# Substitutions in a minibinder against an anti-sigma factor

The target is an anti-sigma factor from Myxococcota.

Target sequence: MNTPRFGKSSALLLTALTLSACANRYHVDAEAPNYAAQADLAVRVNKTEQRELTMHIDHLAPPSRIDPALKAYAVWIFVPGHGSAKLGMLDYDADDRTGEIVATAGYEKFEVVVTLEADPSTPVPSDRVVLRKVVGKG

Starting binder sequence: SNHHNYFGLSPEEAVEAMKEFAEENPEIRKAMEKVMEENGLSEGDMEEVIRLLFEDFDILYAFHKYVVRKRA

Folding the sequences together gives this model.
């Protein structure tokens, strides 16, 4: 009997490896006024077919140093045919001058947009865009 | 809300803002006219025209900037 029992085990291992290999990674340089900011964005498809986004941004000035009225960095997706949706606020670390967010999006193609906001609770993105990146070739 | 999010505008407000944007920006006007011609759409179909225009990331982004700056 030459039935390969490890055939299913190999398929399970390949499934685990392909899940890890499905993350798409982007390095994004910021635009004015935060030219120094650099973002690393990872996008993976989770078990429920949603896009999980993890973004880490280095070299972020405190919002109030850019403009005294600014309070926070916010993260949005711009979705073709639908407009925008808020993913949340960056978890800003003033000591390290870094920002982080983990979020999910229910779309296959979208543009990630980071803005500076005077009102962190706003449902509408400001025109103070820090960076933007199209996602959808994953 | 339970409908699309055009940067805080209702569908009717988004139609008005896009018409204003097109009046001020010839490239947007040309894109709008092209969408209408290619899809057999008229002034009565402006919500569909806007949805089709917003399939272009650059137009969607430019509209965001217009709305925020004009109505701020």

All structures here, like all gains, losses and ties, are computational estimates rather than measurements.

Step 1. H4F/N5S ranks lower than the starting design. In the binder's N-terminal loop, Phe4 reaches beyond target His82 to neighbours including Ile77, Val79 and Tyr107. Ser5 keeps the backbone pairing with target Ser84 but lacks Asn5's pairing with His82. The extra packing may not make up for lost hydrogen bonding, though neither substitution is tested alone.

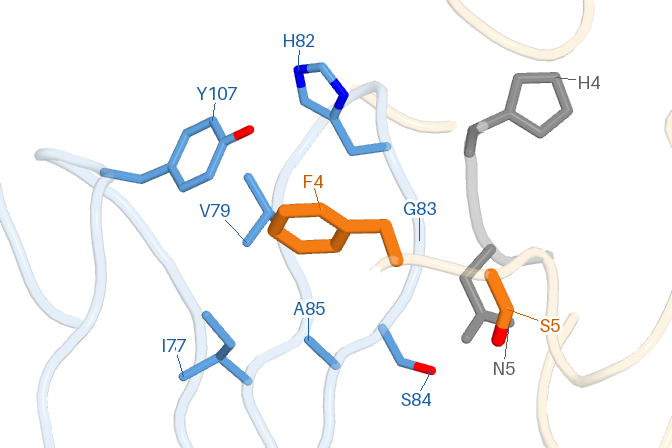
H4F/N5S near target Val79, His82, Ser84 and Tyr107, with the old binder laid onto the new pose, old side chains gray, new ones orange and target residues blue. In every panel, a dashed line is a polar contact in that particular model; some don't hold up in repeat predictions, and the text doesn't count them.

Step 2. H4Q is a predicted loss. His4 rests against target His82, whereas Gln4 only grazes it, and binder Glu55 loses its contact with target Pro80. A flexible amide may support this loop less well than the histidine ring.

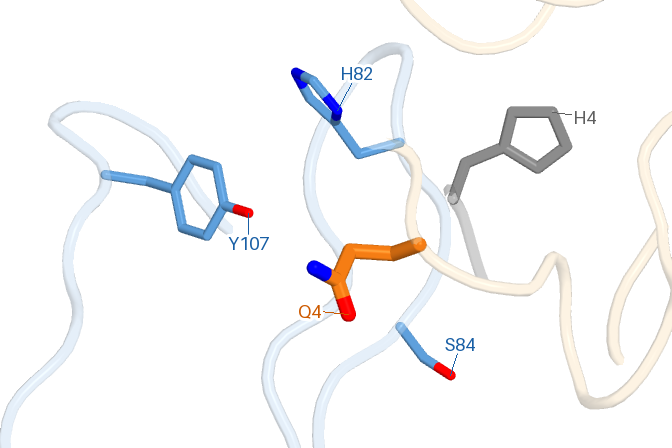
H4Q beside target His82, Ser84 and Tyr107.

Step 3. F7Y/L60F comes out far behind in the prediction. Binder Phe7, in the loop, and Leu60, in helix 4, both lie against target Phe78 beforehand. Enlarging both could crowd that ring, but the variant cannot be placed reliably, so the cause stays open.

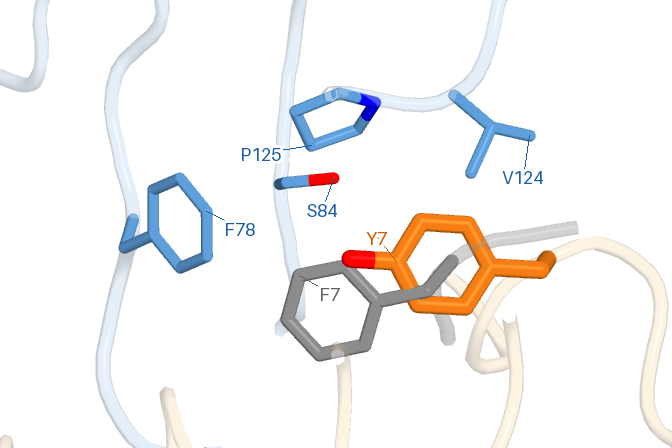
F7Y with target Phe78, Ser84, Val124 and Pro125.

Step 4. H64Y brings a predicted gain and becomes the running best. Like the histidine, Tyr64 in helix 4 touches target Phe78 and Pro125 and hydrogen-bonds to the Ser126 backbone. It also adds packing against Ser126 and Val129. The larger ring's coverage appears to outweigh the loss of a hydrogen bond to Pro125 and of the salt bridge from binder Asp58 to target Arg132.

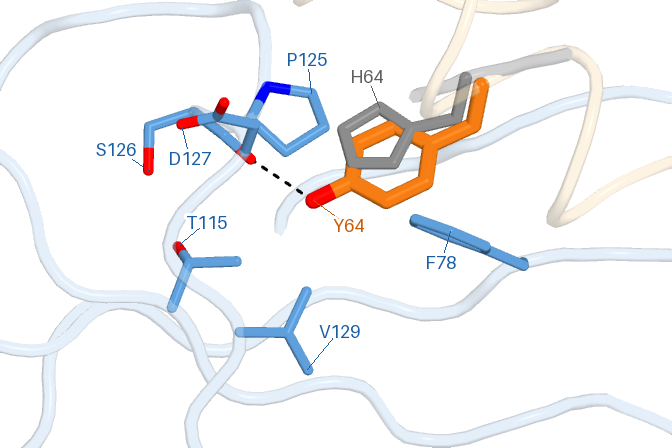
H64Y among target Phe78, Pro125, Ser126 and Val129.

Step 5. F7L ranks far below the running best. Phe7 sits against target Phe78, Ser84 and Pro125, and with leucine no dependable binding arrangement emerges. Hydrophobic character alone seems insufficient here; the flat ring's shape may matter.

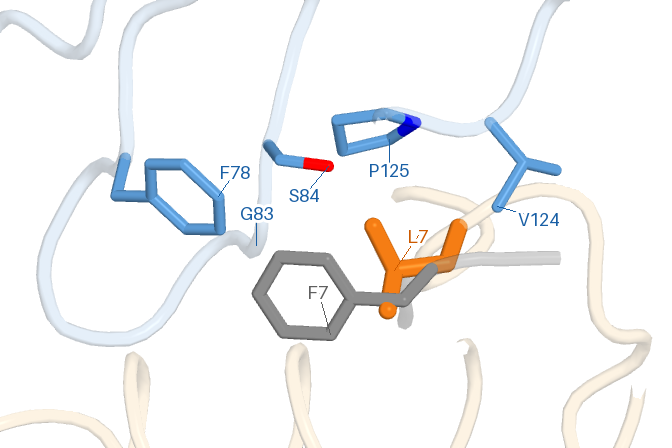
F7L near target Phe78, Gly83, Ser84 and Pro125.

Step 6. Y64G produces a large predicted loss. Glycine removes the ring spanning target Phe78, Pro125, Ser126 and Val129, and the binder's placement becomes uncertain. Both the missing packing and glycine's tendency to destabilize helices could contribute.

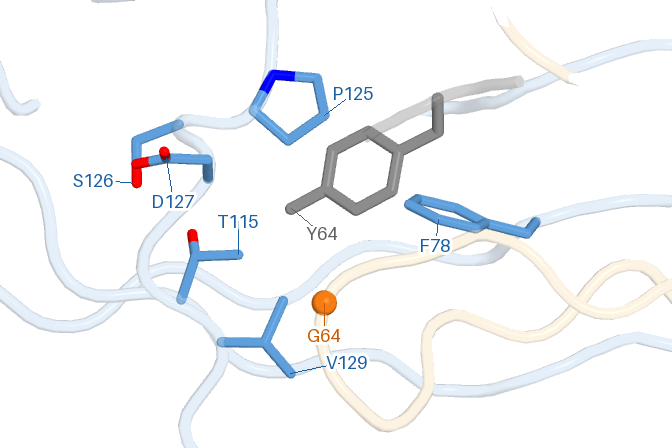
Y64G laid onto the earlier design's pose, with target Phe78, Pro125, Ser126 and Val129.

Step 7. F57E makes the design less likely to bind, by the model. Phe57 in helix 4 covers target Pro80, Lys109, Phe110, Glu111 and Val134, while Glu57 keeps only a salt bridge to Lys109. Binder Arg51 and Glu55 also lose their contacts. An ion pair is apparently a poor exchange for broad packing on this partly nonpolar patch.

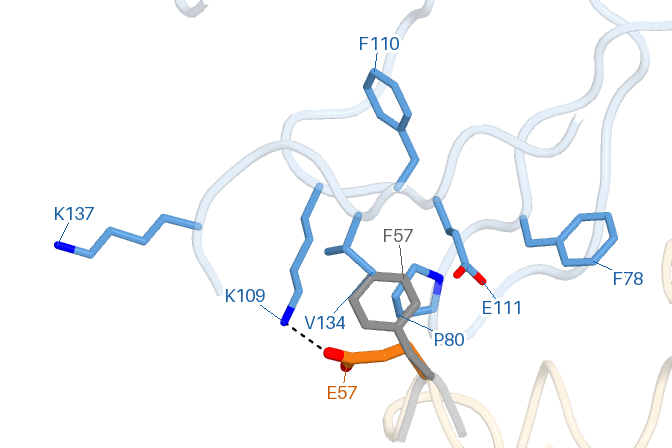
F57E facing target Pro80, Lys109, Phe110, Glu111 and Val134.

Step 8. F54L/L60M comes out ahead in the prediction, and both substitutions join H64Y in the running best. Leu54 in helix 3 preserves the backbone hydrogen bond to target Gly81. Where Leu60 touches only target Phe78, Met60 also reaches Val79 and Pro80. Methionine's longer, flexible chain is a plausible explanation, but the gain belongs to the pair.

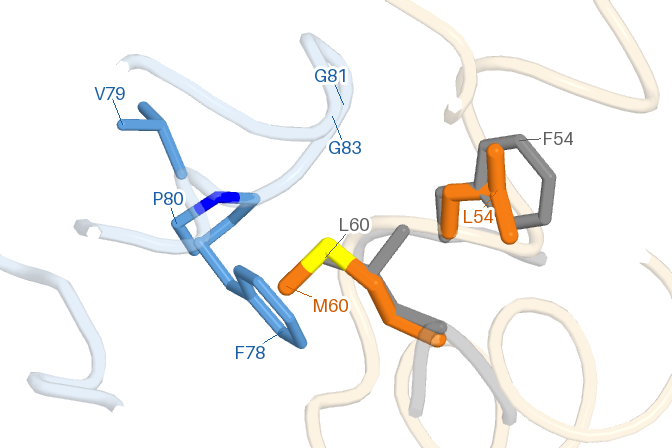
F54L/L60M alongside target Phe78, Val79, Pro80 and Gly81.

Step 9. Y61R ranks much lower. Tyr61 in helix 4 lies against target Phe78, Val129 and Arg132. Arg61 trades that packing for a salt bridge with target Glu111 and brings its positive charge close to Arg132, which probably repels it. Binder Lys65 and Arg69 also lose contacts with target Asp127.

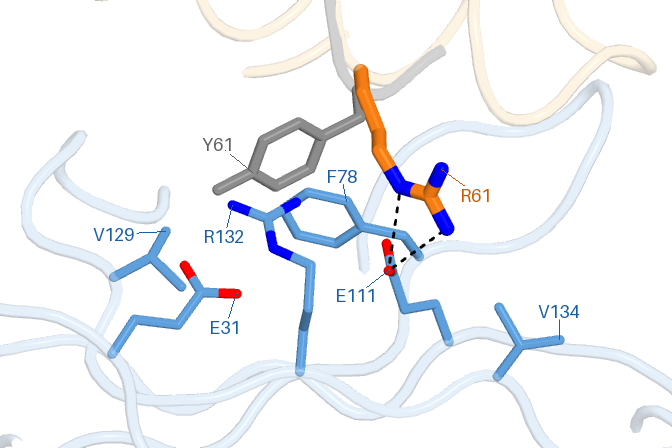
Y61R among target Phe78, Glu111, Val129 and Arg132.

Step 10. H4R/Y61W falls behind in the prediction. Arg4 gives up target His82 and finds no lasting partner. Trp61 keeps the tyrosine's partners and adds target Val113, but farther along helix 4, contacts with target Ser126 and Asp127 are lost. The bulkier ring may displace the helix, although either substitution could account for the result.

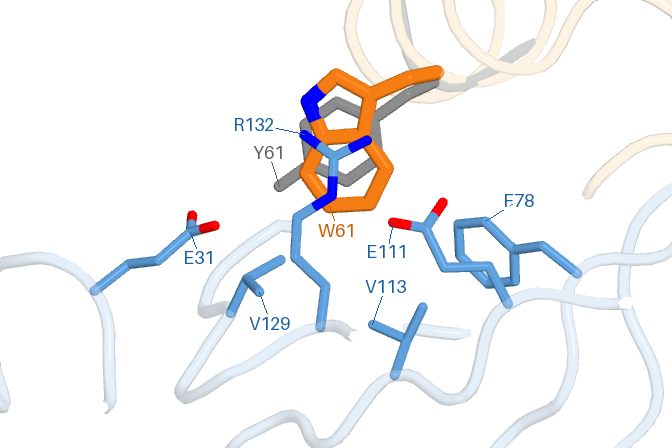
Y61W with target Phe78, Val113, Val129 and Arg132.

Step 11. Y64W/V68A gives a predicted loss. Trp64 still touches target Phe78, Pro125 and Val129 and now meets Asp127, but lacks tyrosine's hydrogen bond to the Ser126 backbone. Ala68 keeps target Asp127 and lets go of Ser126, while binder Tyr61, Lys65 and Arg69 also shed contacts. This step alone cannot separate the two effects.

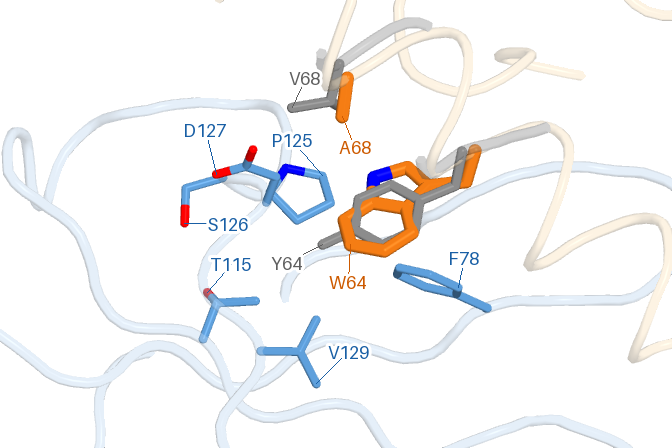
Y64W/V68A near target Phe78, Pro125, Ser126 and Asp127.

Step 12. F7L, now in the design carrying Leu54 and Met60, again comes out far behind in the prediction. Phe7 contacts target Phe78, Gly83, Ser84 and Pro125, while the leucine variant has no trustworthy placement. The repeat strengthens the inference that this ring anchors the loop.

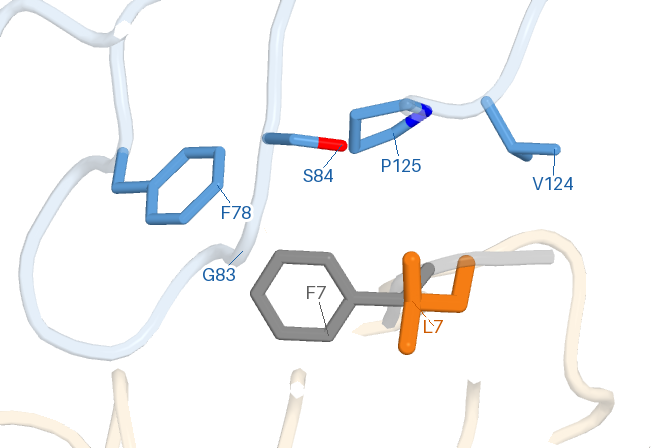
F7L laid onto the earlier design's pose, beside target Phe78, Gly83, Ser84 and Pro125.

Step 13. L54I/E55D ranks about level with the running best and is not kept. Ile54 retains the backbone hydrogen bond to target Gly81 and adds packing there, while the shorter Asp55 only brushes target Pro80, Glu55's partner. Binder Tyr6 and Arg51 lose their contacts. These shifts either cancel or matter little.

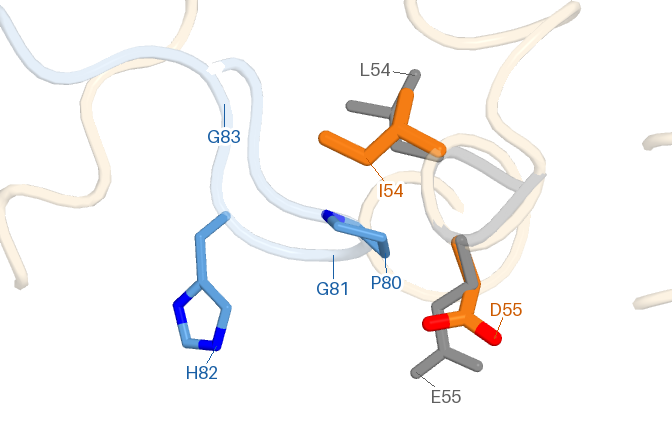
L54I/E55D at target Pro80, Gly81, His82 and Gly83.

Step 14. With K65Y, the design is less likely to bind, by the model. Lys65 in helix 4 donates a hydrogen bond to the backbone of target Asp127, whereas Tyr65 makes no persistent contact. A flexible, positive side chain probably suits this acidic spot better than a rigid ring.

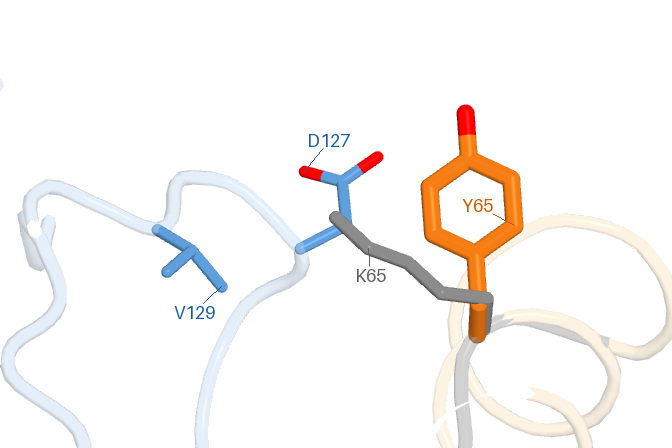
K65Y beside target Asp127 and Val129.

Step 15. S1Q/L54I leaves the prediction essentially unchanged, so the running best stands. Neither serine nor glutamine at binder position 1 steadily engages the target. Ile54 again keeps the backbone bond to target Gly81 and packs against it, suggesting that this main-chain interaction tolerates either aliphatic side chain.

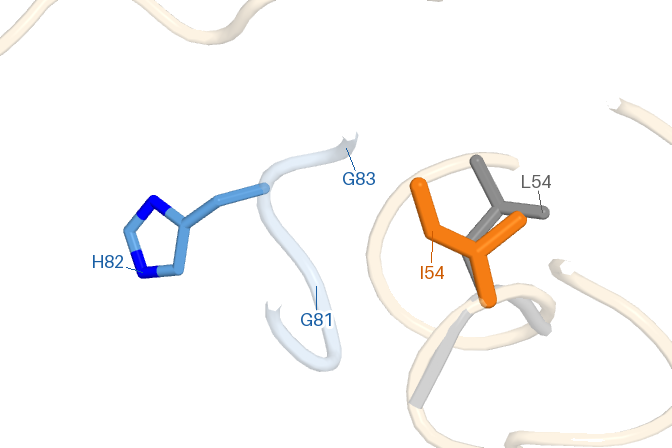
L54I next to target Gly81, His82 and Gly83.

Step 16. E55I/Y61E is a large predicted loss. Beforehand, Glu55 touches target Pro80 and Tyr61 covers target Phe78, Val129 and Arg132; afterward, the complex is too uncertain to read contacts from. Damage from replacing the ring with a charge would agree with step 9, but E55I may share the responsibility.

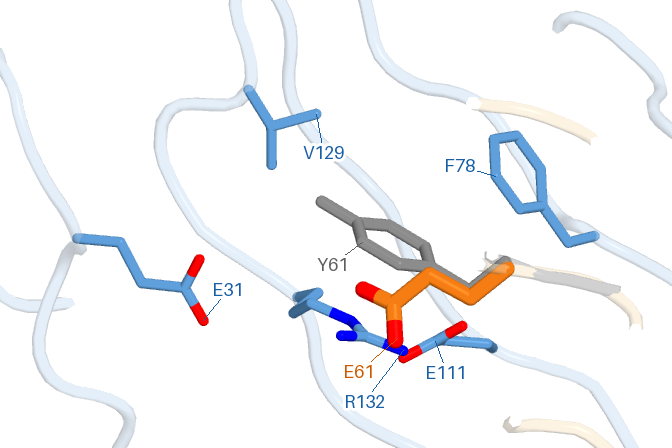
Y61E laid onto the earlier design's pose, with target Phe78, Glu111, Val129 and Arg132.

Step 17. V68A ranks higher and is carried into the running best. Near the end of helix 4, Ala68 keeps valine's contact with target Asp127 but not Ser126, and binder Arg71 newly reaches target Val124. A small, helix-favoring residue may let this end settle against the target loop. The loss in step 11 therefore points to Y64W, alone or in combination.

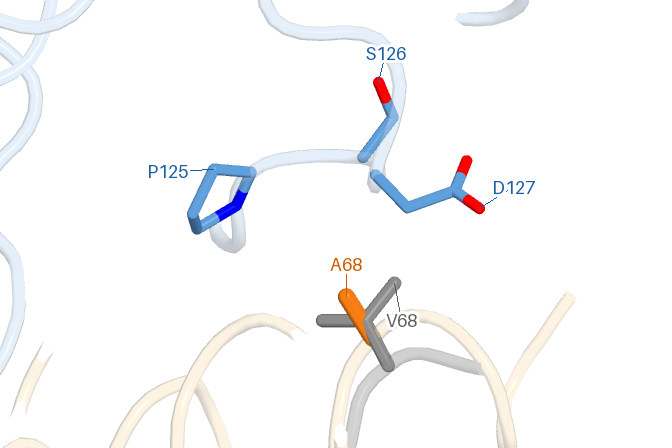
V68A against target Pro125, Ser126 and Asp127.

Step 18. N5L roughly ties in the prediction and is not adopted. Asn5's backbone hydrogen bonds with target His82 and Ser84 give way to leucine packing against Gly81 and His82. Some other contacts drop out, but binder His4 takes over the Ser84 pairing and binder His3 hydrogen-bonds to target Tyr107, so the loop seems to compensate by rearranging.

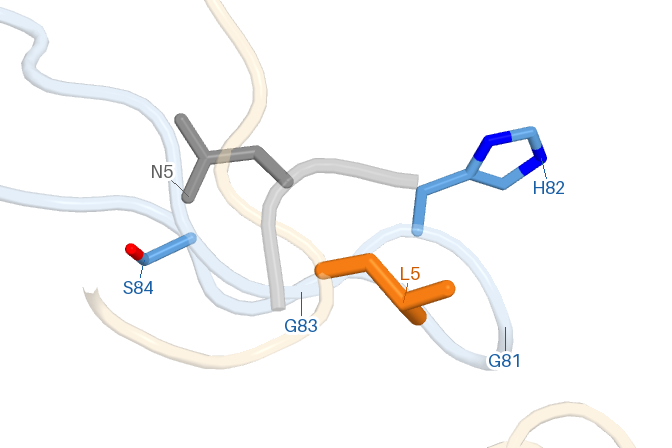
N5L along target Gly81, His82, Gly83 and Ser84.

Step 19. F7Y/E55R ranks far lower than the running best. Tyr7 touches target Gly83, Ser84 and Pro125 but loses Phe7's contact with Phe78, and Arg55 hardly reaches target Pro80. Binder Asn5 and Tyr6 both let go of target His82. The added hydroxyl may fit poorly, consistent with step 3, though F7Y is never tested alone.

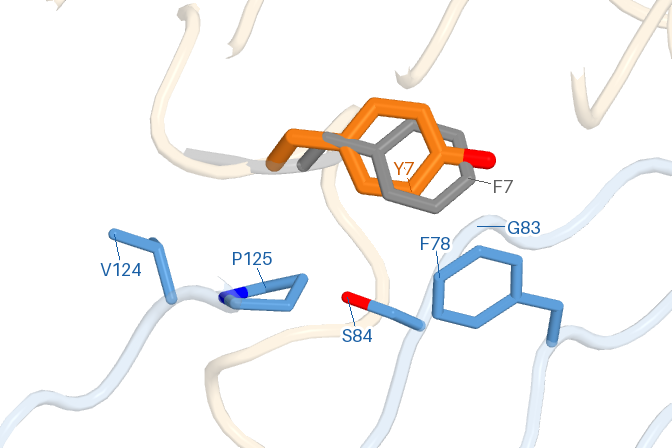
F7Y among target Phe78, Gly83, Ser84 and Pro125.

The overall best is the design from step 17, carrying F54L/L60M/H64Y/V68A. It ranks far above the start, and its interface is predicted with confidence.

Final binder sequence: SNHHNYFGLSPEEAVEAMKEFAEENPEIRKAMEKVMEENGLSEGDMEEVIRLLLEDFDIMYAFYKYVARKRA

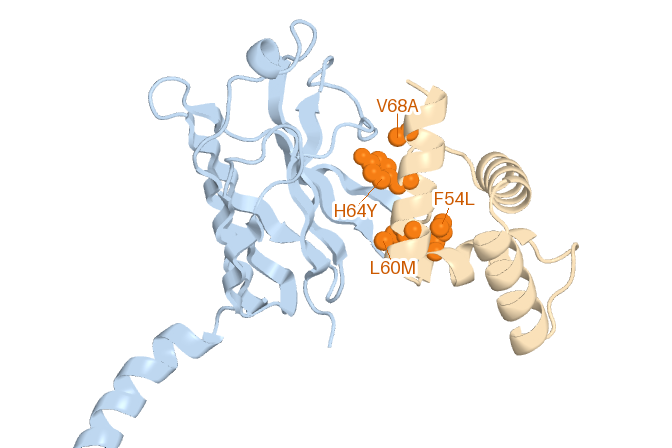
The whole final complex, with the target pale blue, the binder pale orange and the F54L/L60M/H64Y/V68A side chains as orange spheres.

The predictions favor a binder that surrounds target Phe78 with aromatic and nonpolar side chains: Phe7 from the loop, and Met60, Tyr61 and Tyr64 from helix 4, with Met60 supported only together with Leu54. Tyrosine suits position 64, apparently because it combines packing with a hydrogen bond to the target's Ser126 backbone. Binder Phe57 extends the interface toward target Pro80 and Val134.

Around this core, they favor lysine at binder position 65 and a small alanine at 68, facing target Asp127 along with the unvaried Arg69. Binder positions 5 and 54 hydrogen-bond through their backbones and seem more tolerant, accepting asparagine or leucine at 5 and leucine or isoleucine at 54.

In the binder, the predictions argue against a charge in place of the ring at 57 or 61, leucine at 7, glycine at 64, tyrosine at 65 and glutamine at 4. Tyrosine at 7 and tryptophan at 61 or 64 also look unfavorable, though that evidence comes from paired substitutions.